# Mutating a minibinder against a Fibrobacter histidine phosphatase family protein

The target is a histidine phosphatase family protein from Fibrobacter sp., possibly a single domain of it.

Target sequence: MKTTVYLVRHGDIDLADRIPGRAPGLHLSSHGVKQAQRVSELLSGAGLDAIYSSPLDRAVETAEPLSMVSGLQIIKSEQLIEIDFGEWTGCRFEDLEEDFRWKQFHFYRNGCLIPGGELMVQVQSRMVGEVMRIVKNHSGKSVAVFSHNDPVKSVLAFFAGLSLDLFLRITVSTGSVSVLDFYDDAAVIRCVNITGKSLSIDTR

Starting minibinder sequence: GSEELFEKWAKAIGEALEENSSIKLAQDLYIIAYIELAILQVDAEEEGYTDKEITEAGNRAQKAIDAKVKEILSR

Backbone model:
């Protein structure tokens, strides 16, 4: 029996200069709204049983077009929320470049302590746990799960057997869909980072 | 103090990077460097260095790491 999870990173919020983290009041940009509509178009024919989302506005807003066309309510889950960036929340990237812990976070992500924040292993643990709970509750069906860059990558890394220190080797674009198929005895990553017609493939 | 800590850290990290100087990807060299630094941070905490001393030494080590990685990749 196959259960499918469509794992979605929220759309763009037009905040390029600092860490959004869990700050309130951040909404999709006009580009992010278009990305959310594309996600709805990609997934409207998937026969979804449920829609789950991080409680943050940008994730909920990305799920809204799909919710409208499918008639499914968006189920908010605190377990799907963005990594807690603690004291780094709202900091400009320019200022963080002088903090060795910021650089270390990029290359030793598994063990790096964000001041006042979460460890990436904690994010992976709560994300994988919630995904598996959802899979159990929707056995044989398909669900959409809306979350954030690091949480999505942590799930992909877990099922690929990839170290958290190496997960920057996976691209997960805003508004992208990654597809996981769960069987009784296996999990399979079917697709990563689907954004629609992002690549052309020669007919050869 | 932070000067002694930085000198110890720069030496240890430099040696780890040199042992891996055939590596062609900056990402892999940085992973080696920052894992080594994390080990050194634990040692410094156990030896009683303050968070201020560790932070100052770490910020200086970041610059030394950047310089060493650039040098290795330019060979």
């Amino acid at each position: 029996m196959k259960t499918t999870v469509y794992l979605v990173r929220h759309g763009d919020i037009d905040l390029a200069d600092r860490i959004p983290g869990r700050a309130p009041g951040l909404h999709l940009s006009s580009h992010g709204v278009k990305q959310a509509q594309r996600v709805s178009e990609l997934l409207s024919g998937a026969g979804l049983d449920a829609i789950y989302s991080s409680p943050l506005d940008r994730a909920v807003e990305t799920a809204e077009p799909l919710s409208m066309v499918s008639g499914l309510q968006i189920i908010k889950s605190e377990q799907l929320i963005e990594i807690d960036f603690g004291e780094w929340t709202g900091c400009r990237f320019e200022d963080l470049e002088e903090d060795f812990r910021w650089k270390q976070f990029h290359f030793y992500r598994n063990g790096c302590l964000i001041p006042g924040g979460e460890l990436m292993v904690q994010v992976q643990s709560r994300m994988v746990g919630e995904v598996m709970r959802i899979v159990k509750n929707h056995s044989g069906k398909s669900v959409a799960v809306f979350s954030h860059n690091d949480p999505v990558k942590s799930v992909l890394a877990f099922f690929a057997g990839l170290s958290l220190d190496l997960f920057l080797r996976i691209t997960v674009s805003t508004g992208s869909v990654s597809v996981l198929d769960f069987y009784d005895d296996a999990a399979v990553i079917r697709c990563v980072n689907i954004t629609g017609k992002s690549l052309s493939i020669d007919t050869r | 103090g932070s000067e002694e800590l930085f000198e110890k850290w720069a030496k240890a990290i430099g040696e780890a990077l040199e042992e891996n100087s055939s590596i062609k990807l900056a990402q892999d060299l940085y992973i080696i460097a920052y894992i080594e630094l994390a080990i050194l941070q634990v040692d410094a905490e156990e030896e009683g260095y303050t968070d201020k001393e560790i932070t100052e030494a770490g910020n200086r080590a970041q610059k030394a790491i950047d310089a060493k990685v650039k040098e290795i990749l330019s060979r």

All structures here are computed, and every effect on binding is a prediction drawn from them, not a measurement.

1. The first variant combines L37M and Q41I in the binder's second helix. In the starting design, which is the running best for now, Leu37 and Gln41 both rest against the target's Phe100, and Gln41 also hydrogen-bonds to the target's Gln104. Relative to the running best, the pair weakens the predicted association with the target. The variant has no reliably placed complex from which to read new contacts. Isoleucine cannot make the amide's hydrogen bond, and methionine may fit Phe100 less snugly than leucine, but the two effects cannot be separated. Neither mutation is kept.

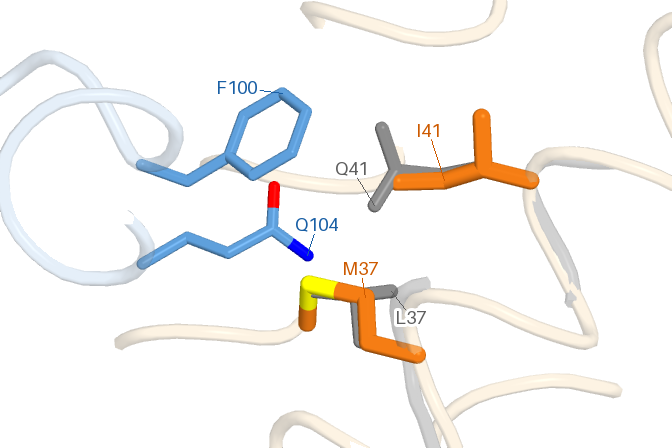
Q41I and L37M, laid onto the earlier design's pose near the target's Phe100 and Gln104, with old side chains gray, new ones orange and target residues blue. Here and below, any dashes link polar atoms that lie close in one sampled model; the discussion ignores those that don't recur across predictions.

2. The mutation Q27E, also in the second helix, replaces a glutamine that lies against the target's Phe107 and hydrogen-bonds to its Arg169. The binder carrying Q27E is predicted to outperform the running best in binding the target. Glu27 keeps the contact with Phe107 and forms a salt bridge with Arg169. Glutamate has nearly the same shape as glutamine, so it probably adds attraction to the positive arginine without disturbing the fit. This variant becomes the running best.

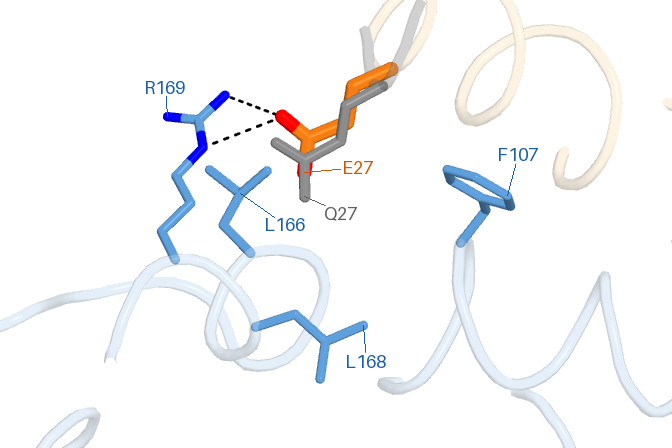
Q27E beside the target's Phe107, Leu166, Leu168 and Arg169.

3. L37K and Q62Y are made together. The binder's Leu37 touches the target's Phe100, while Gln62, in the third helix, lies against the target's Phe100 and Lys103 and hydrogen-bonds to the backbone of its Glu97. When both mutations are introduced into the running best, predicted binding declines sharply. The model cannot settle on a bound arrangement. Lysine brings a charge to a hydrophobic contact, and tyrosine puts a bulky ring where a slender amide fitted, so either could be responsible. Both are discarded.

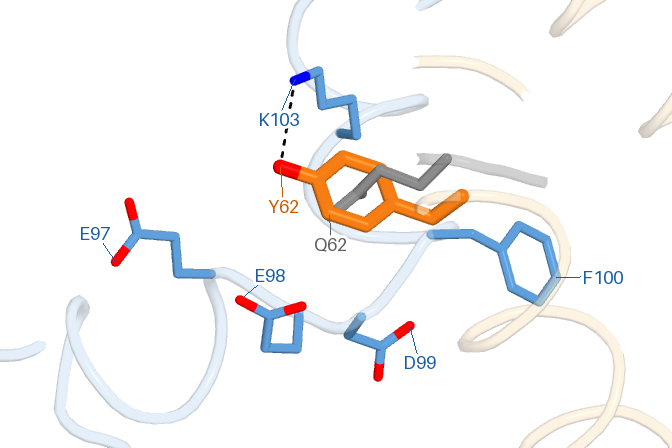
Q62Y with the target's Glu97, Glu98, Asp99, Phe100 and Lys103.

4. This variant pairs E27R with Q62L. The binder's Glu27 contacts the target's Phe107 and Arg169, and Gln62 contacts the target's Phe100, Lys103 and Glu97 backbone. Relative to the running best, the pair greatly weakens the modeled association, and the binder's position becomes uncertain. Arginine at 27 would face another arginine, turning attraction into likely repulsion, while leucine at 62 has no side-chain group for hydrogen bonding. This variant alone cannot apportion the loss, and it is dropped.

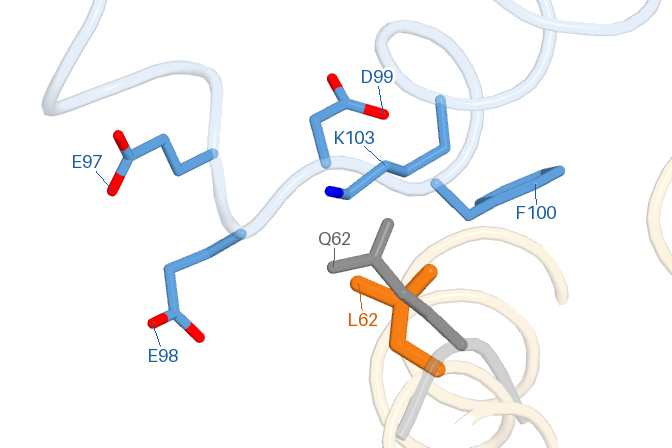
Q62L near the target's Glu97, Glu98, Asp99, Phe100 and Lys103.

5. A38S adds a hydroxyl to a small second-helix residue that sits against the target's Tyr108. The binder carrying it roughly matches the running best in predicted binding. Ser38 still touches Tyr108 and gains a hydrogen bond to the target's Gln104. Elsewhere, the binder's Tyr34 loses a backbone hydrogen bond with Gln104, and its Tyr30 loses contact with the target's Lys103. The gain and the losses may simply cancel. The running best keeps Ala38.

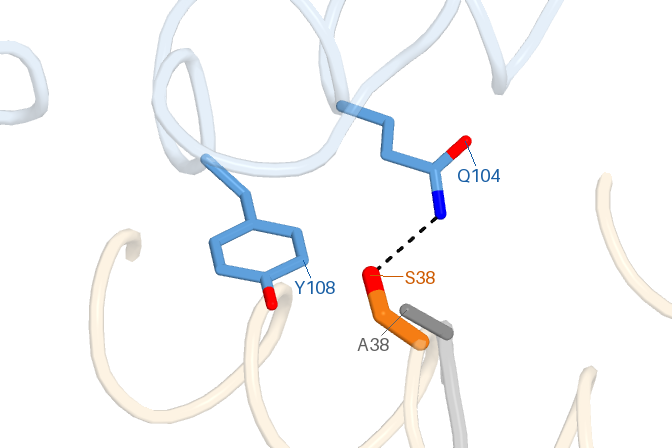
A38S next to the target's Gln104 and Tyr108.

6. E27Y substitutes an aromatic residue for the glutamate that touches the target's Phe107 and pairs with its Arg169. When E27Y is introduced, predicted binding falls steeply, and no dependable model of the complex emerges. A tyrosine can in principle stack against phenylalanine or arginine, but here it removes the negative charge and probably needs more room than the site offers. Glu27 stays.

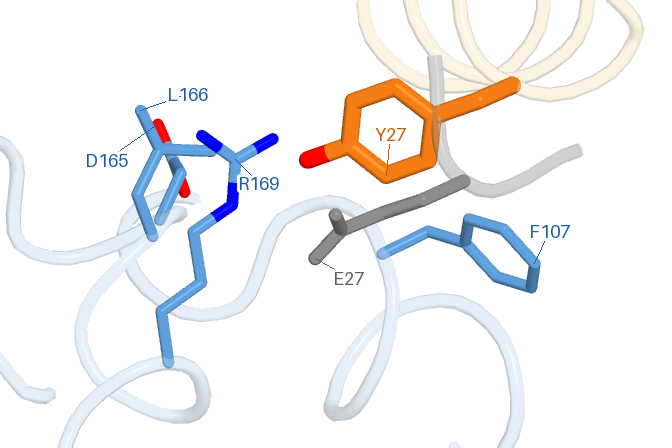
E27Y among the target's Phe107, Asp165, Leu166 and Arg169.

7. N59Y alters a third-helix asparagine that hydrogen-bonds to the backbone of the target's Phe100. Relative to the running best, it greatly weakens the predicted association. The binder no longer has a well-defined place on the target. A hydrogen bond to backbone demands a particular distance and angle, and tyrosine's hydroxyl lies much farther from the helix than asparagine's amide, which may explain the loss. The mutation is not kept.

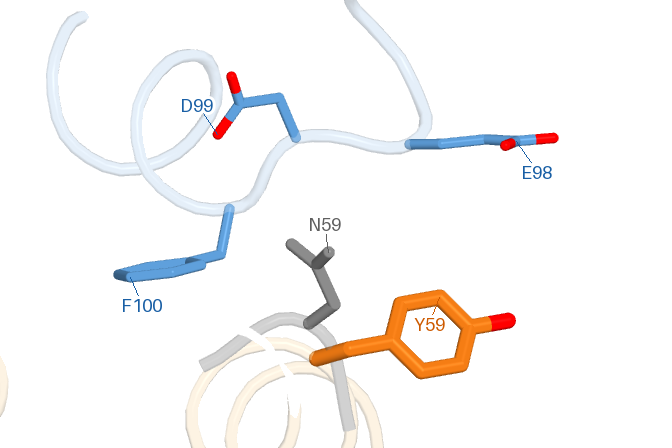
N59Y beside the target's Glu98, Asp99 and Phe100.

8. N59W places tryptophan at the same position, again replacing the amide that bonds to the target's Phe100 backbone. This binder is predicted to underperform the running best by a wide margin, and it too cannot be docked with any certainty. Although the indole ring can donate a hydrogen bond, it is large and rigid. The two aromatic substitutions together suggest that close approach to the target's backbone suits a short polar side chain. Asn59 is retained.

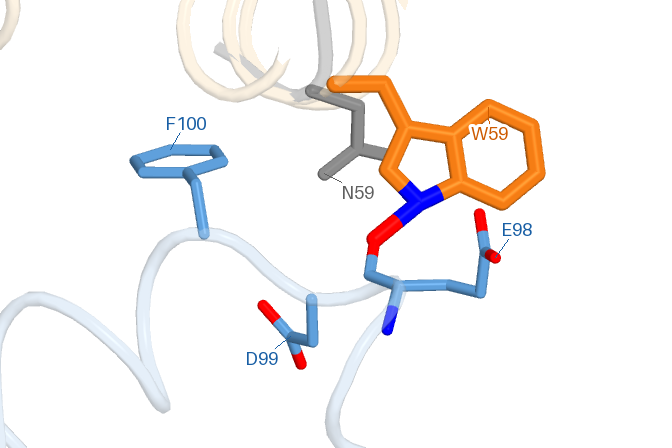
N59W beside the target's Glu98, Asp99 and Phe100.

9. A26S and A67E change alanines in the binder's second and third helices, neither of which is in sustained contact with the target. When they are introduced, predicted binding holds about steady. Ser26 and Glu67 likewise make no lasting contact, so their added polarity presumably has little bearing on the interface. The running best is unchanged.

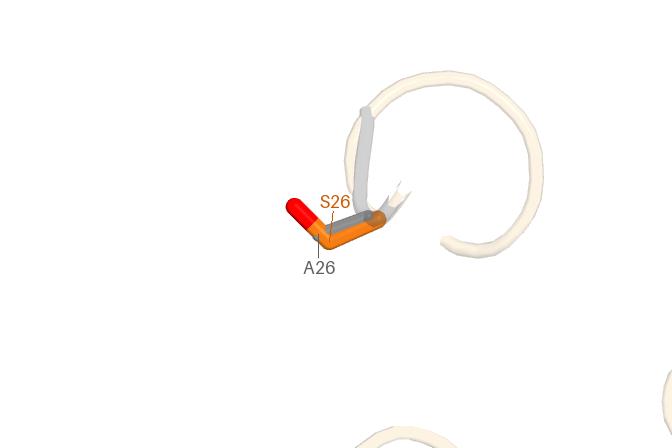
A26S, with no target residue close enough to be drawn.

10. E27T shortens and neutralizes the binder residue that meets the target's Phe107 and Arg169. Relative to the running best, it weakens the predicted association and leaves the binding geometry unresolved. Threonine is probably too short to reach Arg169, and its branched side chain is less comfortable in a helix. Taken together, the variants at 27 suggest a preference for the length and shape of glutamine or glutamate, with the negative charge an advantage. Glu27 remains.

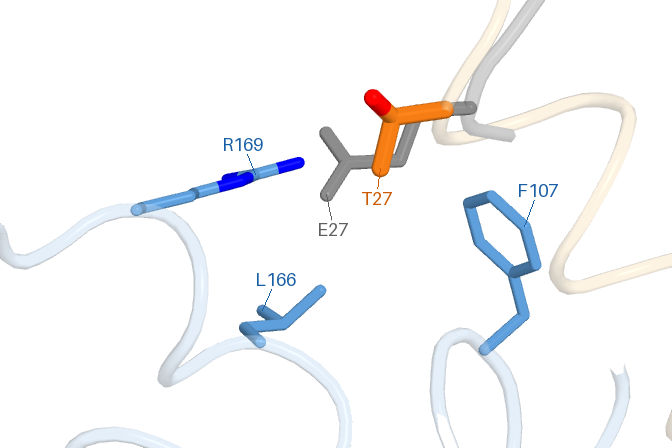
E27T with the target's Phe107, Leu166 and Arg169.

11. I35K exchanges a second-helix isoleucine, which lies against the target's Tyr108, for lysine. The binder carrying I35K is predicted to outperform the running best. Lys35 preserves the Tyr108 contact and adds a salt bridge to the target's Asp165, which the binder's Ile31 now also touches. Lysine probably suits this spot because its hydrocarbon stem can lie along the ring while its charged tip reaches the aspartate. I35K joins Q27E in the running best.

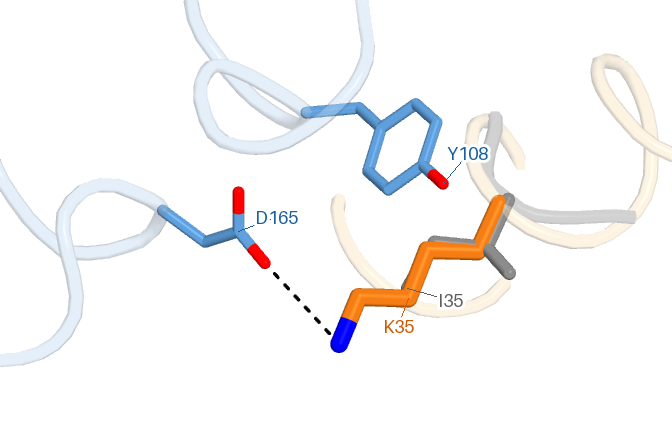
I35K with the target's Tyr108 and Asp165.

12. Q62L is now made alone, replacing the glutamine that touches the target's Phe100 and Lys103 and bonds to its Glu97 backbone. When it is introduced, predicted binding declines. Leu62 rests against the target's Glu98, Phe100 and Lys103 but cannot make the hydrogen bond. The binder also loses the contacts of Tyr30 and Asp66 with the target's Lys103, the latter a salt bridge, and that of Ile31 with the target's Asp165. Glutamine may therefore help keep the surrounding interface in register, a role that hydrophobic contact alone does not fill. Gln62 stays.

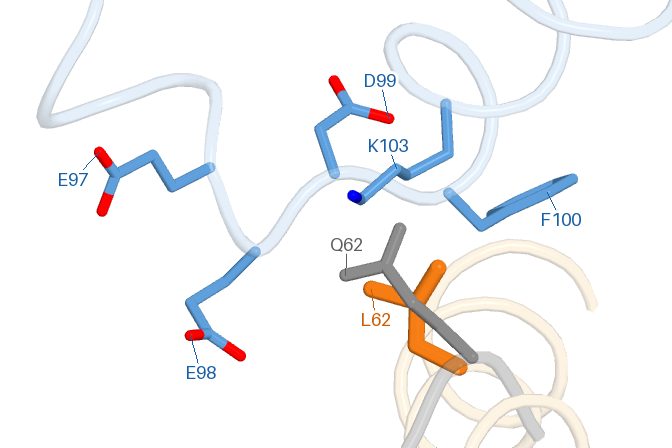
Q62L against the target's Glu97, Glu98, Asp99, Phe100 and Lys103.

13. Y34F removes the hydroxyl from a second-helix residue that lies against the target's Lys103, Gln104 and Phe107 and shares a backbone hydrogen bond with Gln104. Relative to the running best, it leaves the predicted association essentially unaltered. Phe34 makes all the same contacts, hydrogen bond included, which suggests that the ring does the work and the hydroxyl is dispensable. The running best keeps Tyr34 for now.

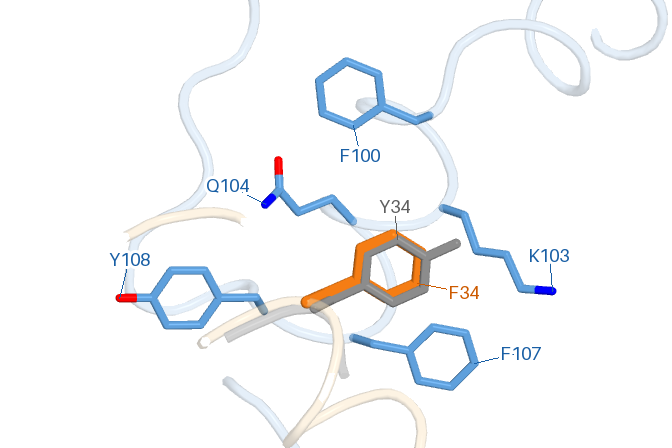
Y34F among the target's Phe100, Lys103, Gln104, Phe107 and Tyr108.

14. Y34F is next combined with E45I. The binder's Tyr34 contacts the target's Lys103, Gln104 and Phe107, whereas Glu45, farther along the second helix, has no persistent partner on the target. This binder is predicted to outperform the running best. Phe34 again preserves the contacts of tyrosine, and Ile45 only grazes the target's Leu113. The binder's Asn59 gains a hydrogen bond to the target's Glu98 backbone, while Gln62 loses its bond to the target's Glu97, and Ile31 draws back from the target's Phe107 and Asp165. Because Y34F alone was neutral, the gain seems to depend on E45I, at least alongside Phe34. Removing a charge near a hydrophobic residue may help, but the contacts do not clearly explain the result. Both mutations are carried forward.

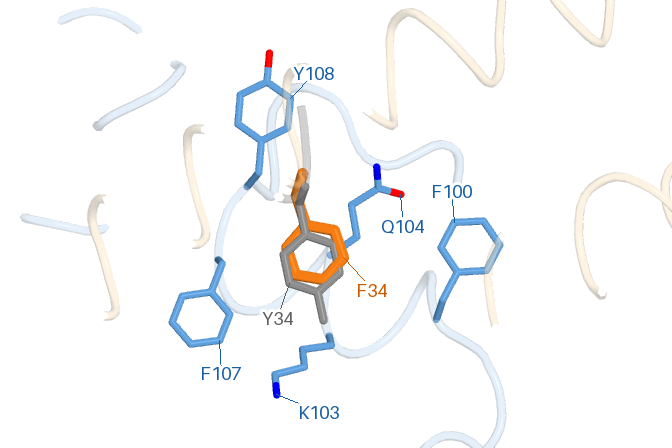
Y34F, from the variant that also carries E45I, with the target's Phe100, Lys103, Gln104, Phe107 and Tyr108.

15. F34E and L37K put charged residues at neighboring positions on one face of the second helix. Phe34 lies against the target's Lys103, Gln104 and Phe107, and Leu37 against its Phe100. When both are introduced, predicted binding drops sharply, with no trustworthy bound structure. Glutamate might have paired with Lys103, but giving up hydrophobic surface and burying charges near the target's aromatic rings probably costs far more. L37K appears in both this variant and variant 3, though never alone, so its share is unknown. Neither mutation is kept.

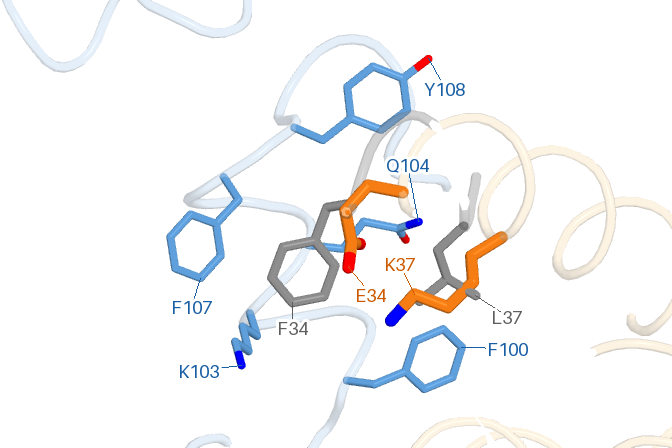
F34E and L37K near the target's Phe100, Lys103, Gln104, Phe107 and Tyr108.

16. I31M and A38S are made together in the second helix. By now Ile31 only brushes the target's Phe107, Tyr108 and Leu166, and Ala38 sits against its Tyr108. Relative to the running best, the pair strengthens the predicted association. Met31 settles against the target's Tyr108 and Leu166, and Ser38 touches its Tyr108 and Gly111. The longer, more flexible methionine may fill space that isoleucine could not reach. A38S was neutral in variant 5, which hints at I31M as the cause, but the background has changed and I31M is not tested alone. Both mutations are kept.

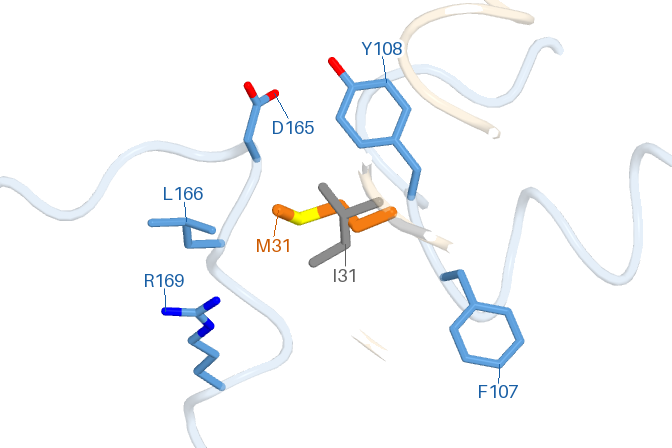
I31M with the target's Phe107, Tyr108, Asp165, Leu166 and Arg169.

Variant 16 is the best design overall. It carries Q27E, I31M, Y34F, I35K, A38S and E45I, has a confidently modeled interface, and is predicted to bind far better than the starting design.

Final sequence: GSEELFEKWAKAIGEALEENSSIKLAEDLYMIAFKELSILQVDAIEEGYTDKEITEAGNRAQKAIDAKVKEILSR

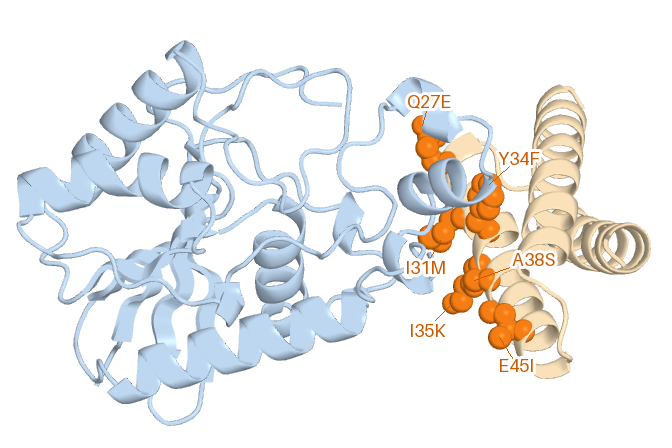
The whole final complex, with the target pale blue, the binder pale orange and the side chains that differ from the start as orange spheres.

The predictions favor a binder whose second helix covers the target's aromatic residues Phe100, Phe107 and Tyr108. This calls for aromatic rings at binder positions 30 and 34, leucine at 37 and a small residue at 38. Methionine at 31 and isoleucine at 45 also feature in the favored design, although neither is tested alone.

Around this patch, the models favor complementary charges: the binder's Lys35 with the target's Asp165, Asp28 with Arg169, Asp51 with Arg101, and Asp66 with Lys103. Glutamate is the preferred residue at 27, though in the final model it only rests on the target's Phe107, leaving the Arg169 salt bridge to Asp28. Neutral polar side chains complete the interface, with the binder's Gln41 bonding to the target's Gln104, Thr55 to Arg101, and Asn59 to the backbone of Glu98 and Phe100, while Gln62 lies against Phe100 and Lys103.

The predictions disfavor tyrosine or threonine at 27, large rings at 59 and leucine at 62. With less certainty, because these mutations come only in pairs, they also argue against arginine at 27, tyrosine at 62, charges at 34 and 37, and replacing Leu37 and Gln41 with methionine and isoleucine.